A phenylalanine sits on a loop of our target, bacteriophage lambda head decoration protein D, just past the end of a helix. Our binder is a nanobody that gathers around that ring. Every structure and every verdict on binding here is computed, with nothing measured at the bench.

Here is the target: MPVLYETRRAGDFVLSEANGNLSRESIVIDSGVHLPGTVLGKVTATGKFVALAPAATDGSQTAAAVLRARADATDGDVNAVGYVRLAEVRADLLVWPAGIADEDKTEALQALAGAFLVAR

And here is the starting nanobody, numbered sequentially along the chain, as the target is: QVQLQESGGGLVAAGGSLRLSCAASGNIFSIDTMGWYRQAPGKERELVASIQDSGRTQYADSVKGRFTISRDNAKNTVYLAMASLKPEDTAVYYCAALVELSSGSSSSYGDDEVYWGQGTQVTVSS

Backbone model:
């Protein structure tokens, strides 16, 4: 079987960000394997991040970060970096949950824009 | 191009109230998000509250129930009503706005950027 390439690089979706660490935070990824540009929600009870889950009620239904670099949490939590505010990102490079409805994408982008994180 | 003018900061006793204002002026086509960030000595700047043109609001957990954000779109002005103030609310408060400029260049159409005020000091004495 052919090997599938991961062509995404850390931060390849970022058009601009604020000085220093204003746009970025250290985050903990709870589960799964995620590419750069993955839209993440924050689980309120644990403070950990997972792929955006529009149907959830635990906090992860609300977009809270965009993952900077590939993260693999299959063997337990991993530390990562997320863009959480004051950044411009390429809309076409964001990674969404499979089958997400356009309305849920719009809602997620509106949530990010509330922290001045905008998709172009 | 765009100027954000803050007012309403000052010294207040714990338990007191203040109301911050920020008016945006200049070459403005539209404003999506307006809001307030704050930075305490030795800490990173943090989002306090924001309000979008749709009326959608966000608040930091530390201020929920005590602070209320509102905006007057006719005046391009955002307000932050701060009640039950605590010493830990002491910071420089910065107004921020996500502004699309009026047309006047080949690339101004559909572009928006974040603009900042100069900051206003809020000091809450214990």

The ring is the target's Phe116, and the binder's Thr33, Tyr37, Ala96, Leu98 and Val114 all lean on it. CDR2 runs along the target helix from Gln110 to Gly114, while CDR3 reaches the strand carrying Val118 and Arg120. This design is our first lead, and each new one is built on the current lead.

We begin in CDR3. The binder with Asp112→Thr is predicted to be a comparable hit to the current lead. Both residues hydrogen-bond through their backbone to the target's Arg120. Threonine adds another hydrogen bond to that arginine, with no evident benefit, so Asp112 stays.

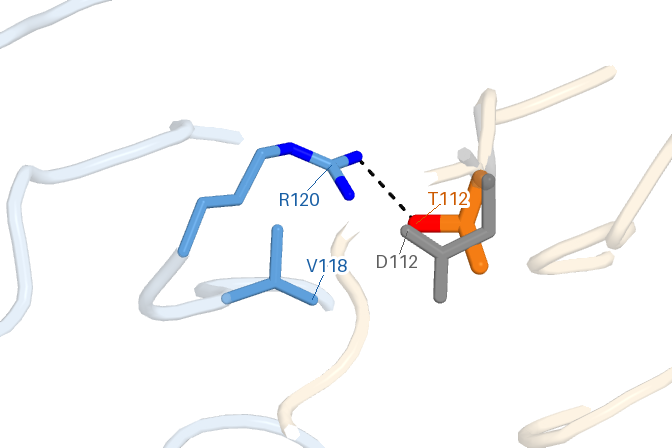
Asp112→Thr beside Val118 and Arg120, with the old side chain gray, the new one orange and target residues blue. Dashes in these pictures mark polar contacts in a single prediction; only those that persist from model to model count as bonds in the text.

Ser108→Tyr, also in CDR3, may render the binder more potent in the model. The serine has no lasting contact, whereas tyrosine lies against the target's Ala91 and Leu109. Its ring probably covers nonpolar surface that serine cannot reach. This becomes the current lead.

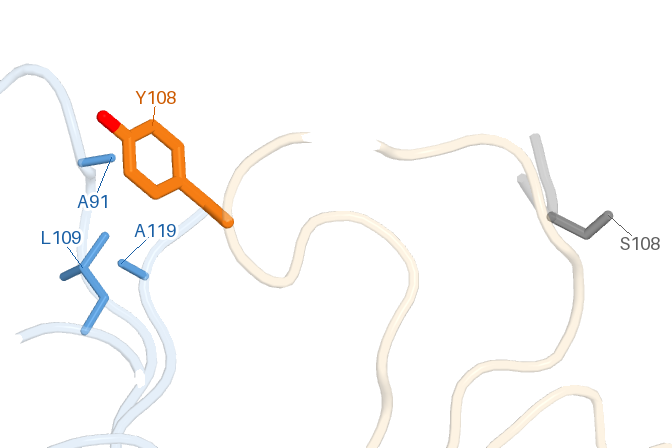
Ser108→Tyr near target Ala91, Leu109 and Ala119, with the old binder laid onto the new pose.

Now combine Gln52→Arg and Arg56→Gln in CDR2 with Tyr108→Ser. Against the current lead, they are predicted to leave a far poorer binder. In the lead, Gln52 hydrogen-bonds to the backbone of target Gln110 and touches Gly114, while Arg56 forms a salt bridge with target Glu107 and rests on Ala111. The variant, which also gives up the new ring, has no reliable placement, and we cannot apportion the blame.

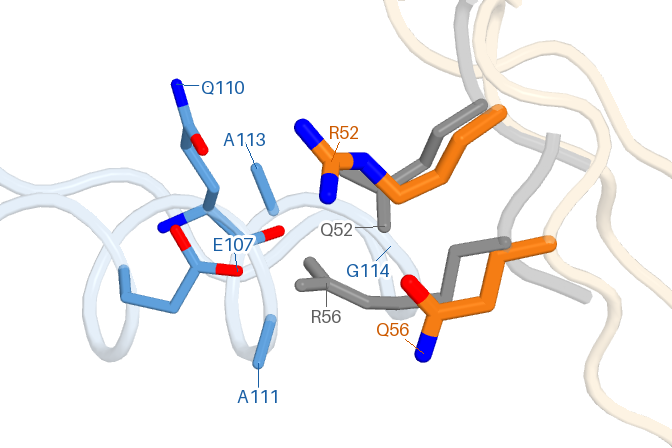
Gln52→Arg and Arg56→Gln with target Glu107, Gln110, Ala111 and Gly114.

With Gly110→Trp in CDR3, we have a weaker predicted hit. The glycine's backbone hydrogen-bonds to target Arg120; tryptophan loses that bond and leans on target Val118. Glycine allows backbone shapes that other residues resist, and the loop may need one here. We keep it.

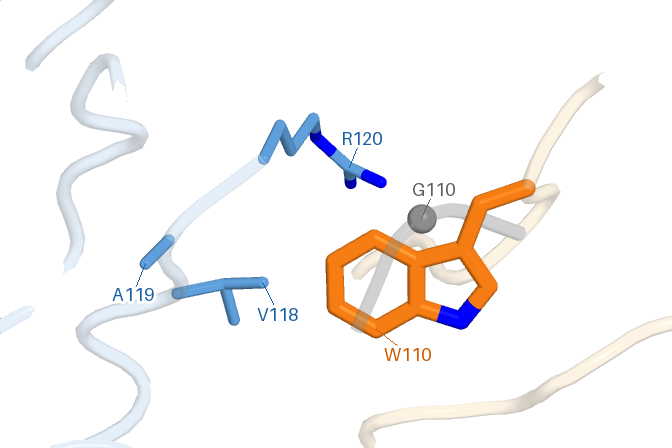
Gly110→Trp alongside target Val118, Ala119 and Arg120.

Gln52→Arg on its own is expected to make the binder less potent. Arginine forms a salt bridge with target Glu107 and still touches Gln110, but the backbone hydrogen bond and the Gly114 contact go, and the binder's Arg56 comes off Ala111. Apparently the new charge pair cannot replace glutamine's fit against the helix.

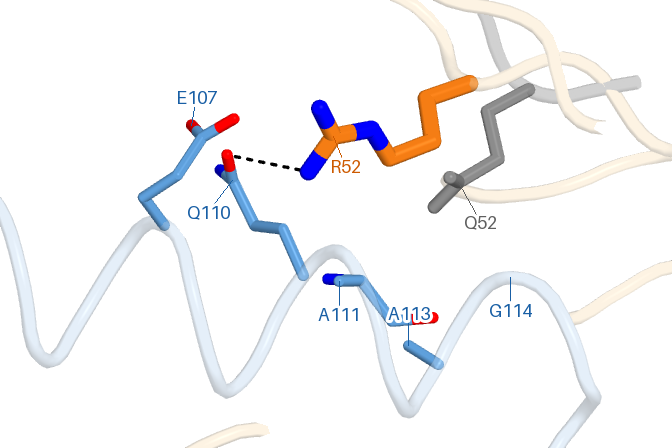
Gln52→Arg with target Glu107, Gln110, Ala111 and Gly114.

Take Thr33→Arg in CDR1 together with Ala96→Phe at the base of CDR3. The prediction is a far poorer binder than the current lead. Both original residues touch target Phe116, and Thr33 also meets Gly114 and hydrogen-bonds to the backbone of Ala113. The variant finds no dependable pose. Crowding is plausible, though either mutation could be responsible.

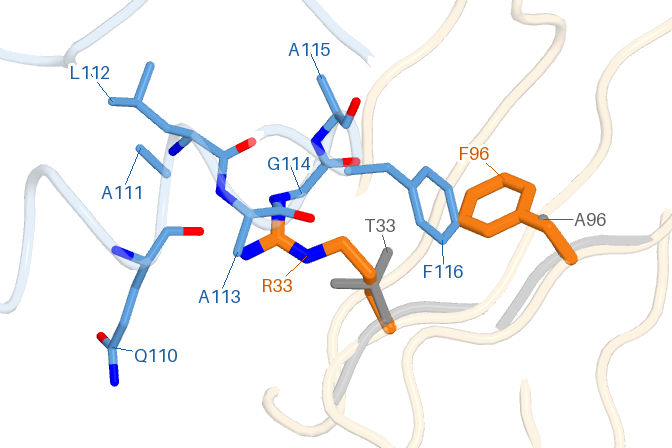
Thr33→Arg and Ala96→Phe near target Ala113, Gly114 and Phe116, with the variant laid onto the earlier pose.

The binder carrying Gly35→Leu, in CDR1, is modelled as a much weaker hit. Glycine only grazes target Phe116, which can look like a gap worth filling. Yet with leucine the complex cannot be placed with any confidence. The absence of a side chain is probably what makes room for the ring.

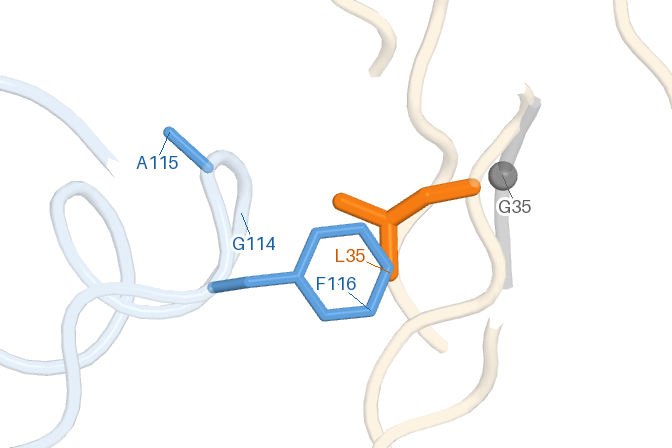
Gly35→Leu near target Gly114, Ala115 and Phe116, with the variant laid onto the earlier pose.

Ala96→Trp, by itself, may render the binder far less potent, by prediction. Alanine offers target Phe116 just a methyl group, and with tryptophan no convincing pose emerges. So large a ring likely occupies the space the phenylalanine needs.

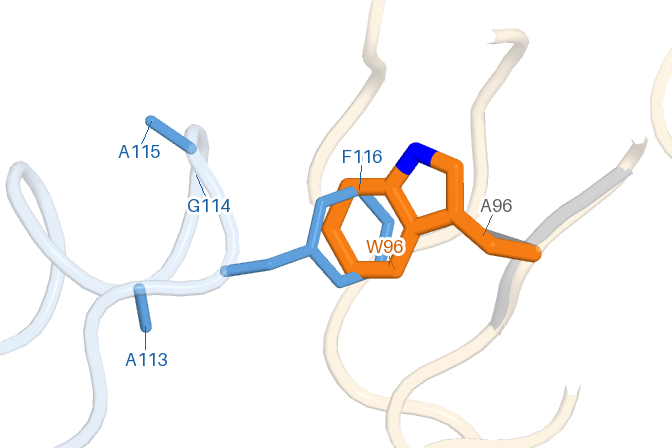
Ala96→Trp near target Gly114, Ala115 and Phe116, with the variant laid onto the earlier pose.

Against the current lead, Thr33→Ile with Ala96→Leu is predicted to leave binding about unchanged. Both new side chains touch target Phe116, and isoleucine rests on Ala113 where threonine made a hydrogen bond. The pose shifts: the binder's Arg56 moves from Ala111 to Gln110, Gln52 leaves Gly114, and Glu44 leaves Asn21. Moderate aliphatic bulk seems tolerable but buys nothing, so the lead stands.

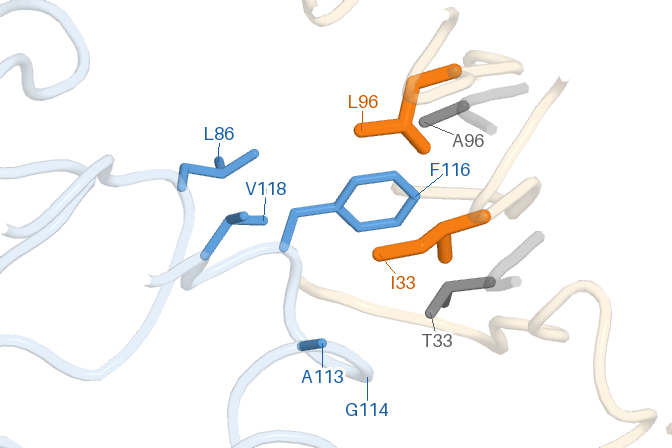
Thr33→Ile and Ala96→Leu among target Leu86, Ala113, Phe116 and Val118.

Back in CDR3, the binder with Tyr108→Arg, Tyr109→Glu and Asp112→Gly is a weaker hit in the calculation. The lead's Tyr109 lies on target Ala113 and Val118, and its backbone hydrogen-bonds to Ala119 and Arg120. Neither charged replacement holds a contact, and Gly112 merely brushes target Glu88 and Arg120. Losing the aromatic cover is a likely cause, though the mutations are not separated.

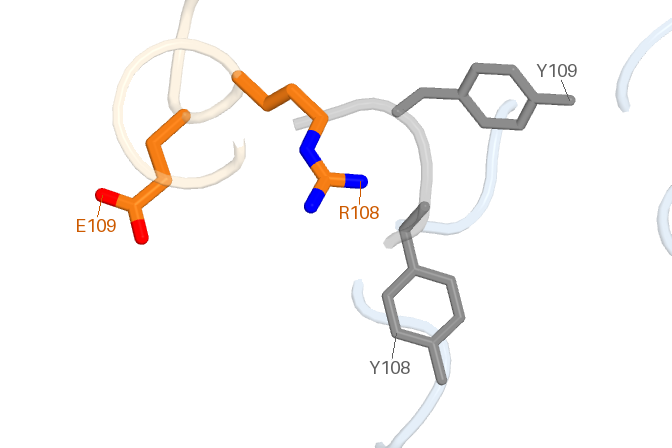
Tyr109→Glu and Tyr108→Arg, with the old binder laid onto the new pose and no target residue close enough to draw.

Ser50→Ile, in CDR2, is expected to render the binder much less potent. Serine hydrogen-bonds to the backbone of target Gly114, and with isoleucine the binder's position becomes uncertain. A branched, nonpolar side chain cannot make that bond and may fit badly against the end of the helix.

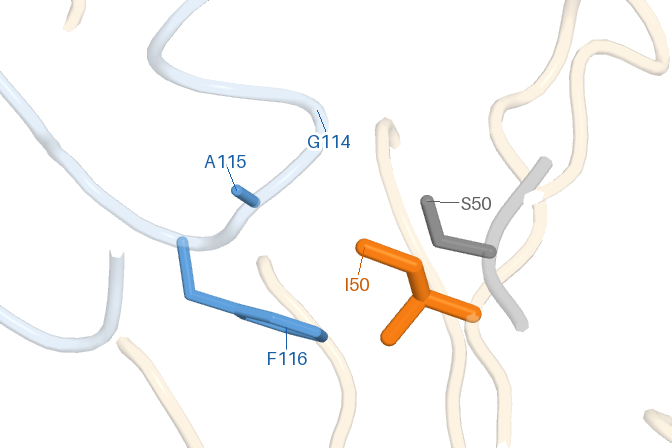
Ser50→Ile beside target Gly114, Ala115 and Phe116.

Now Ser30→Arg in CDR1 comes with Glu100→Gln and Asp112→Ser in CDR3. Together they are predicted to leave a better binder. Positions 30 and 100 have no persistent target contact before or after, and Ser112 keeps the backbone bond to target Arg120, so the contacts don't explain the gain. Each mutation makes the binder more positive, which might matter. All three go into the current lead.

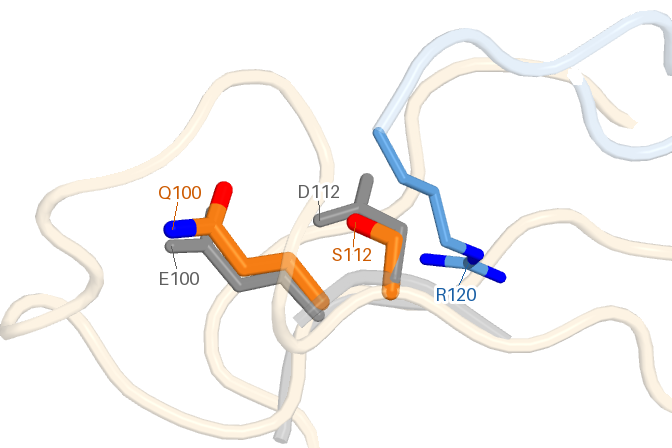
Asp112→Ser and Glu100→Gln, with target Arg120.

The binder with Arg56→Tyr is a weaker predicted hit than this lead. Arginine's salt bridge to target Glu107 and its contact with Ala111 disappear, and tyrosine only skims Thr62. The binder's Tyr37 trades target Leu22 for a bond to the Ala115 backbone, and Gln58 gains Gly114. A long, positive side chain seems better suited to this acidic spot, and Arg56 stays.

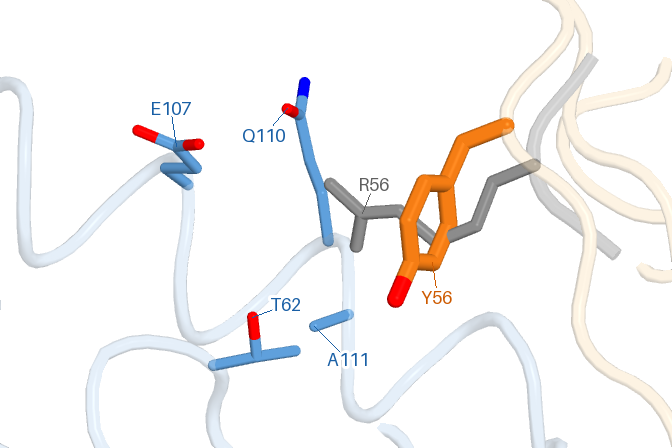
Arg56→Tyr with target Thr62, Glu107, Gln110 and Ala111.

Staying in CDR2, Ser50→Asn with Ser54→Thr may render the binder far more potent, according to the prediction. Asparagine gives up serine's bond to target Gly114 and settles against Phe116, while position 54 stays clear of the target. Elsewhere, the binder's Glu44 gains a hydrogen bond to Asn21, Leu47 meets Arg85, and Tyr109 meets Gln110. Asn50 is the likelier contributor, though it is not tested alone. Since serine's bond proves dispensable, isoleucine's trouble was probably its shape or greasiness. This pair joins the current lead.

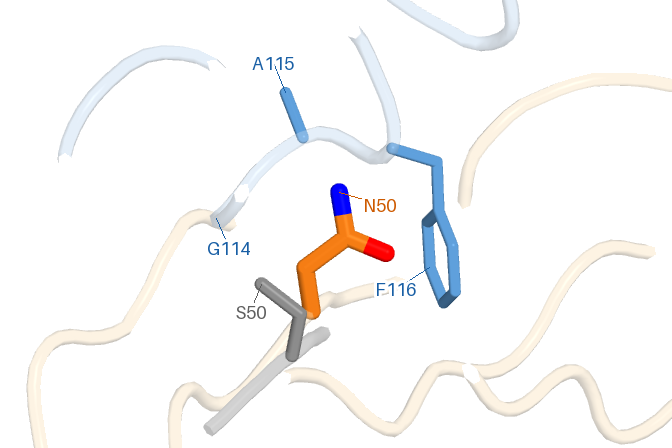
Ser50→Asn beside target Gly114, Ala115 and Phe116.

Against that lead, Thr33→Ser with Val114→Leu in CDR3 is predicted to leave a far poorer binder. Serine keeps threonine's contacts, and leucine still touches target Phe116. Further out, the binder's Glu44 bond to Asn21 and Leu47 contact with Arg85 vanish, Tyr109 trades Val118 for Leu109, and Leu98 gains Ala113. Small changes around the ring may reseat the whole interface, but we cannot say which mutation does it.

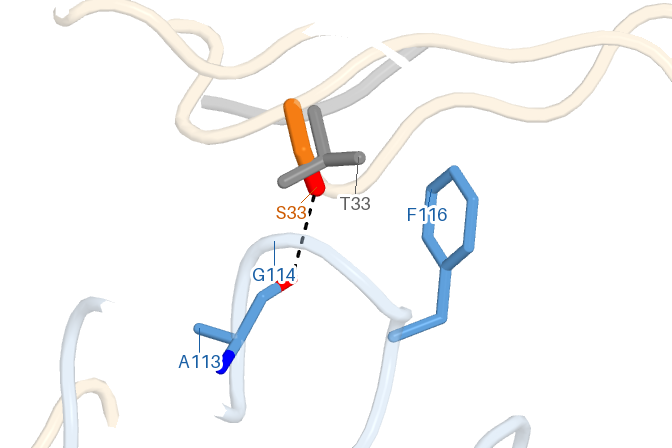
Thr33→Ser with target Ala113, Gly114 and Phe116.

With Asn50→Gly, Arg56→Lys and Tyr109→Gly, the binder is computed to be a much weaker hit. Lysine makes a salt bridge with target Glu107, where this lead's arginine only rests on Ala111. But Gly50 loses target Phe116, and Gly109 keeps its backbone bond to Arg120 while abandoning Gln110, Ala113 and Val118. The binder's Tyr37, Leu47 and Gln52 also rearrange their contacts. The lost side-chain packing probably outweighs the salt bridge.

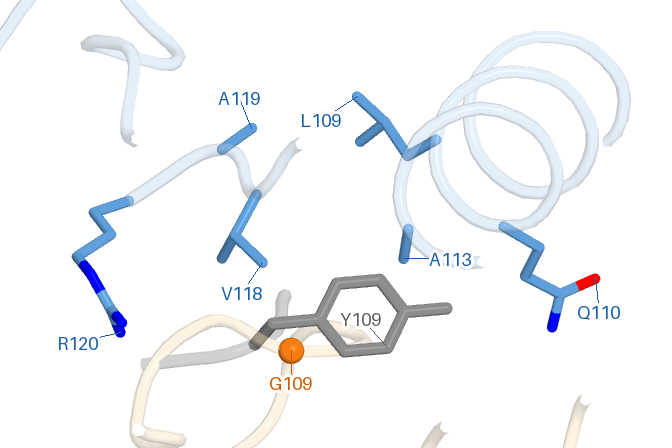
Tyr109→Gly with target Gln110, Ala113, Val118 and Arg120.

Our best design therefore carries Ser30→Arg, Ser50→Asn, Ser54→Thr, Glu100→Gln, Ser108→Tyr and Asp112→Ser. It is predicted to bind far better than the start, with a confidently modelled interface.

Here is its sequence: QVQLQESGGGLVAAGGSLRLSCAASGNIFRIDTMGWYRQAPGKERELVANIQDTGRTQYADSVKGRFTISRDNAKNTVYLAMASLKPEDTAVYYCAALVQLSSGSSSYYGDSEVYWGQGTQVTVSS

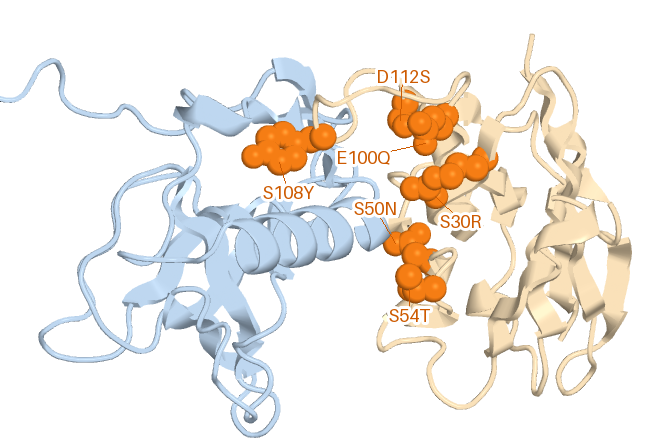
The final complex, with the target pale blue, the binder pale orange and side chains that differ from the start as orange spheres.

So what does this target want? The predictions favor a snug pocket for its Phe116, lined by the binder's Thr33, Tyr37, Asn50, Ala96, Leu98 and Val114, with Gly35 leaving room. Along the target helix, they favor neutral Gln52 bonding to the backbone, and arginine over tyrosine at binder position 56. In CDR3, they favor Tyr108 over target Ala91 and Leu109, Tyr109 over Ala113 and Val118, and a flexible Gly110. Target Arg120 is held by CDR3 backbone bonds and a salt bridge from the binder's Glu113, while framework residues Glu44, Arg45, Leu47 and Trp116 cover the target's loops around Asn21 and Leu86.

They disfavor bulk at binder position 35, large rings at 96, isoleucine at 50, and designs that strip away the CDR3 tyrosines. And they suggest we distrust a new salt bridge whenever close packing is the price.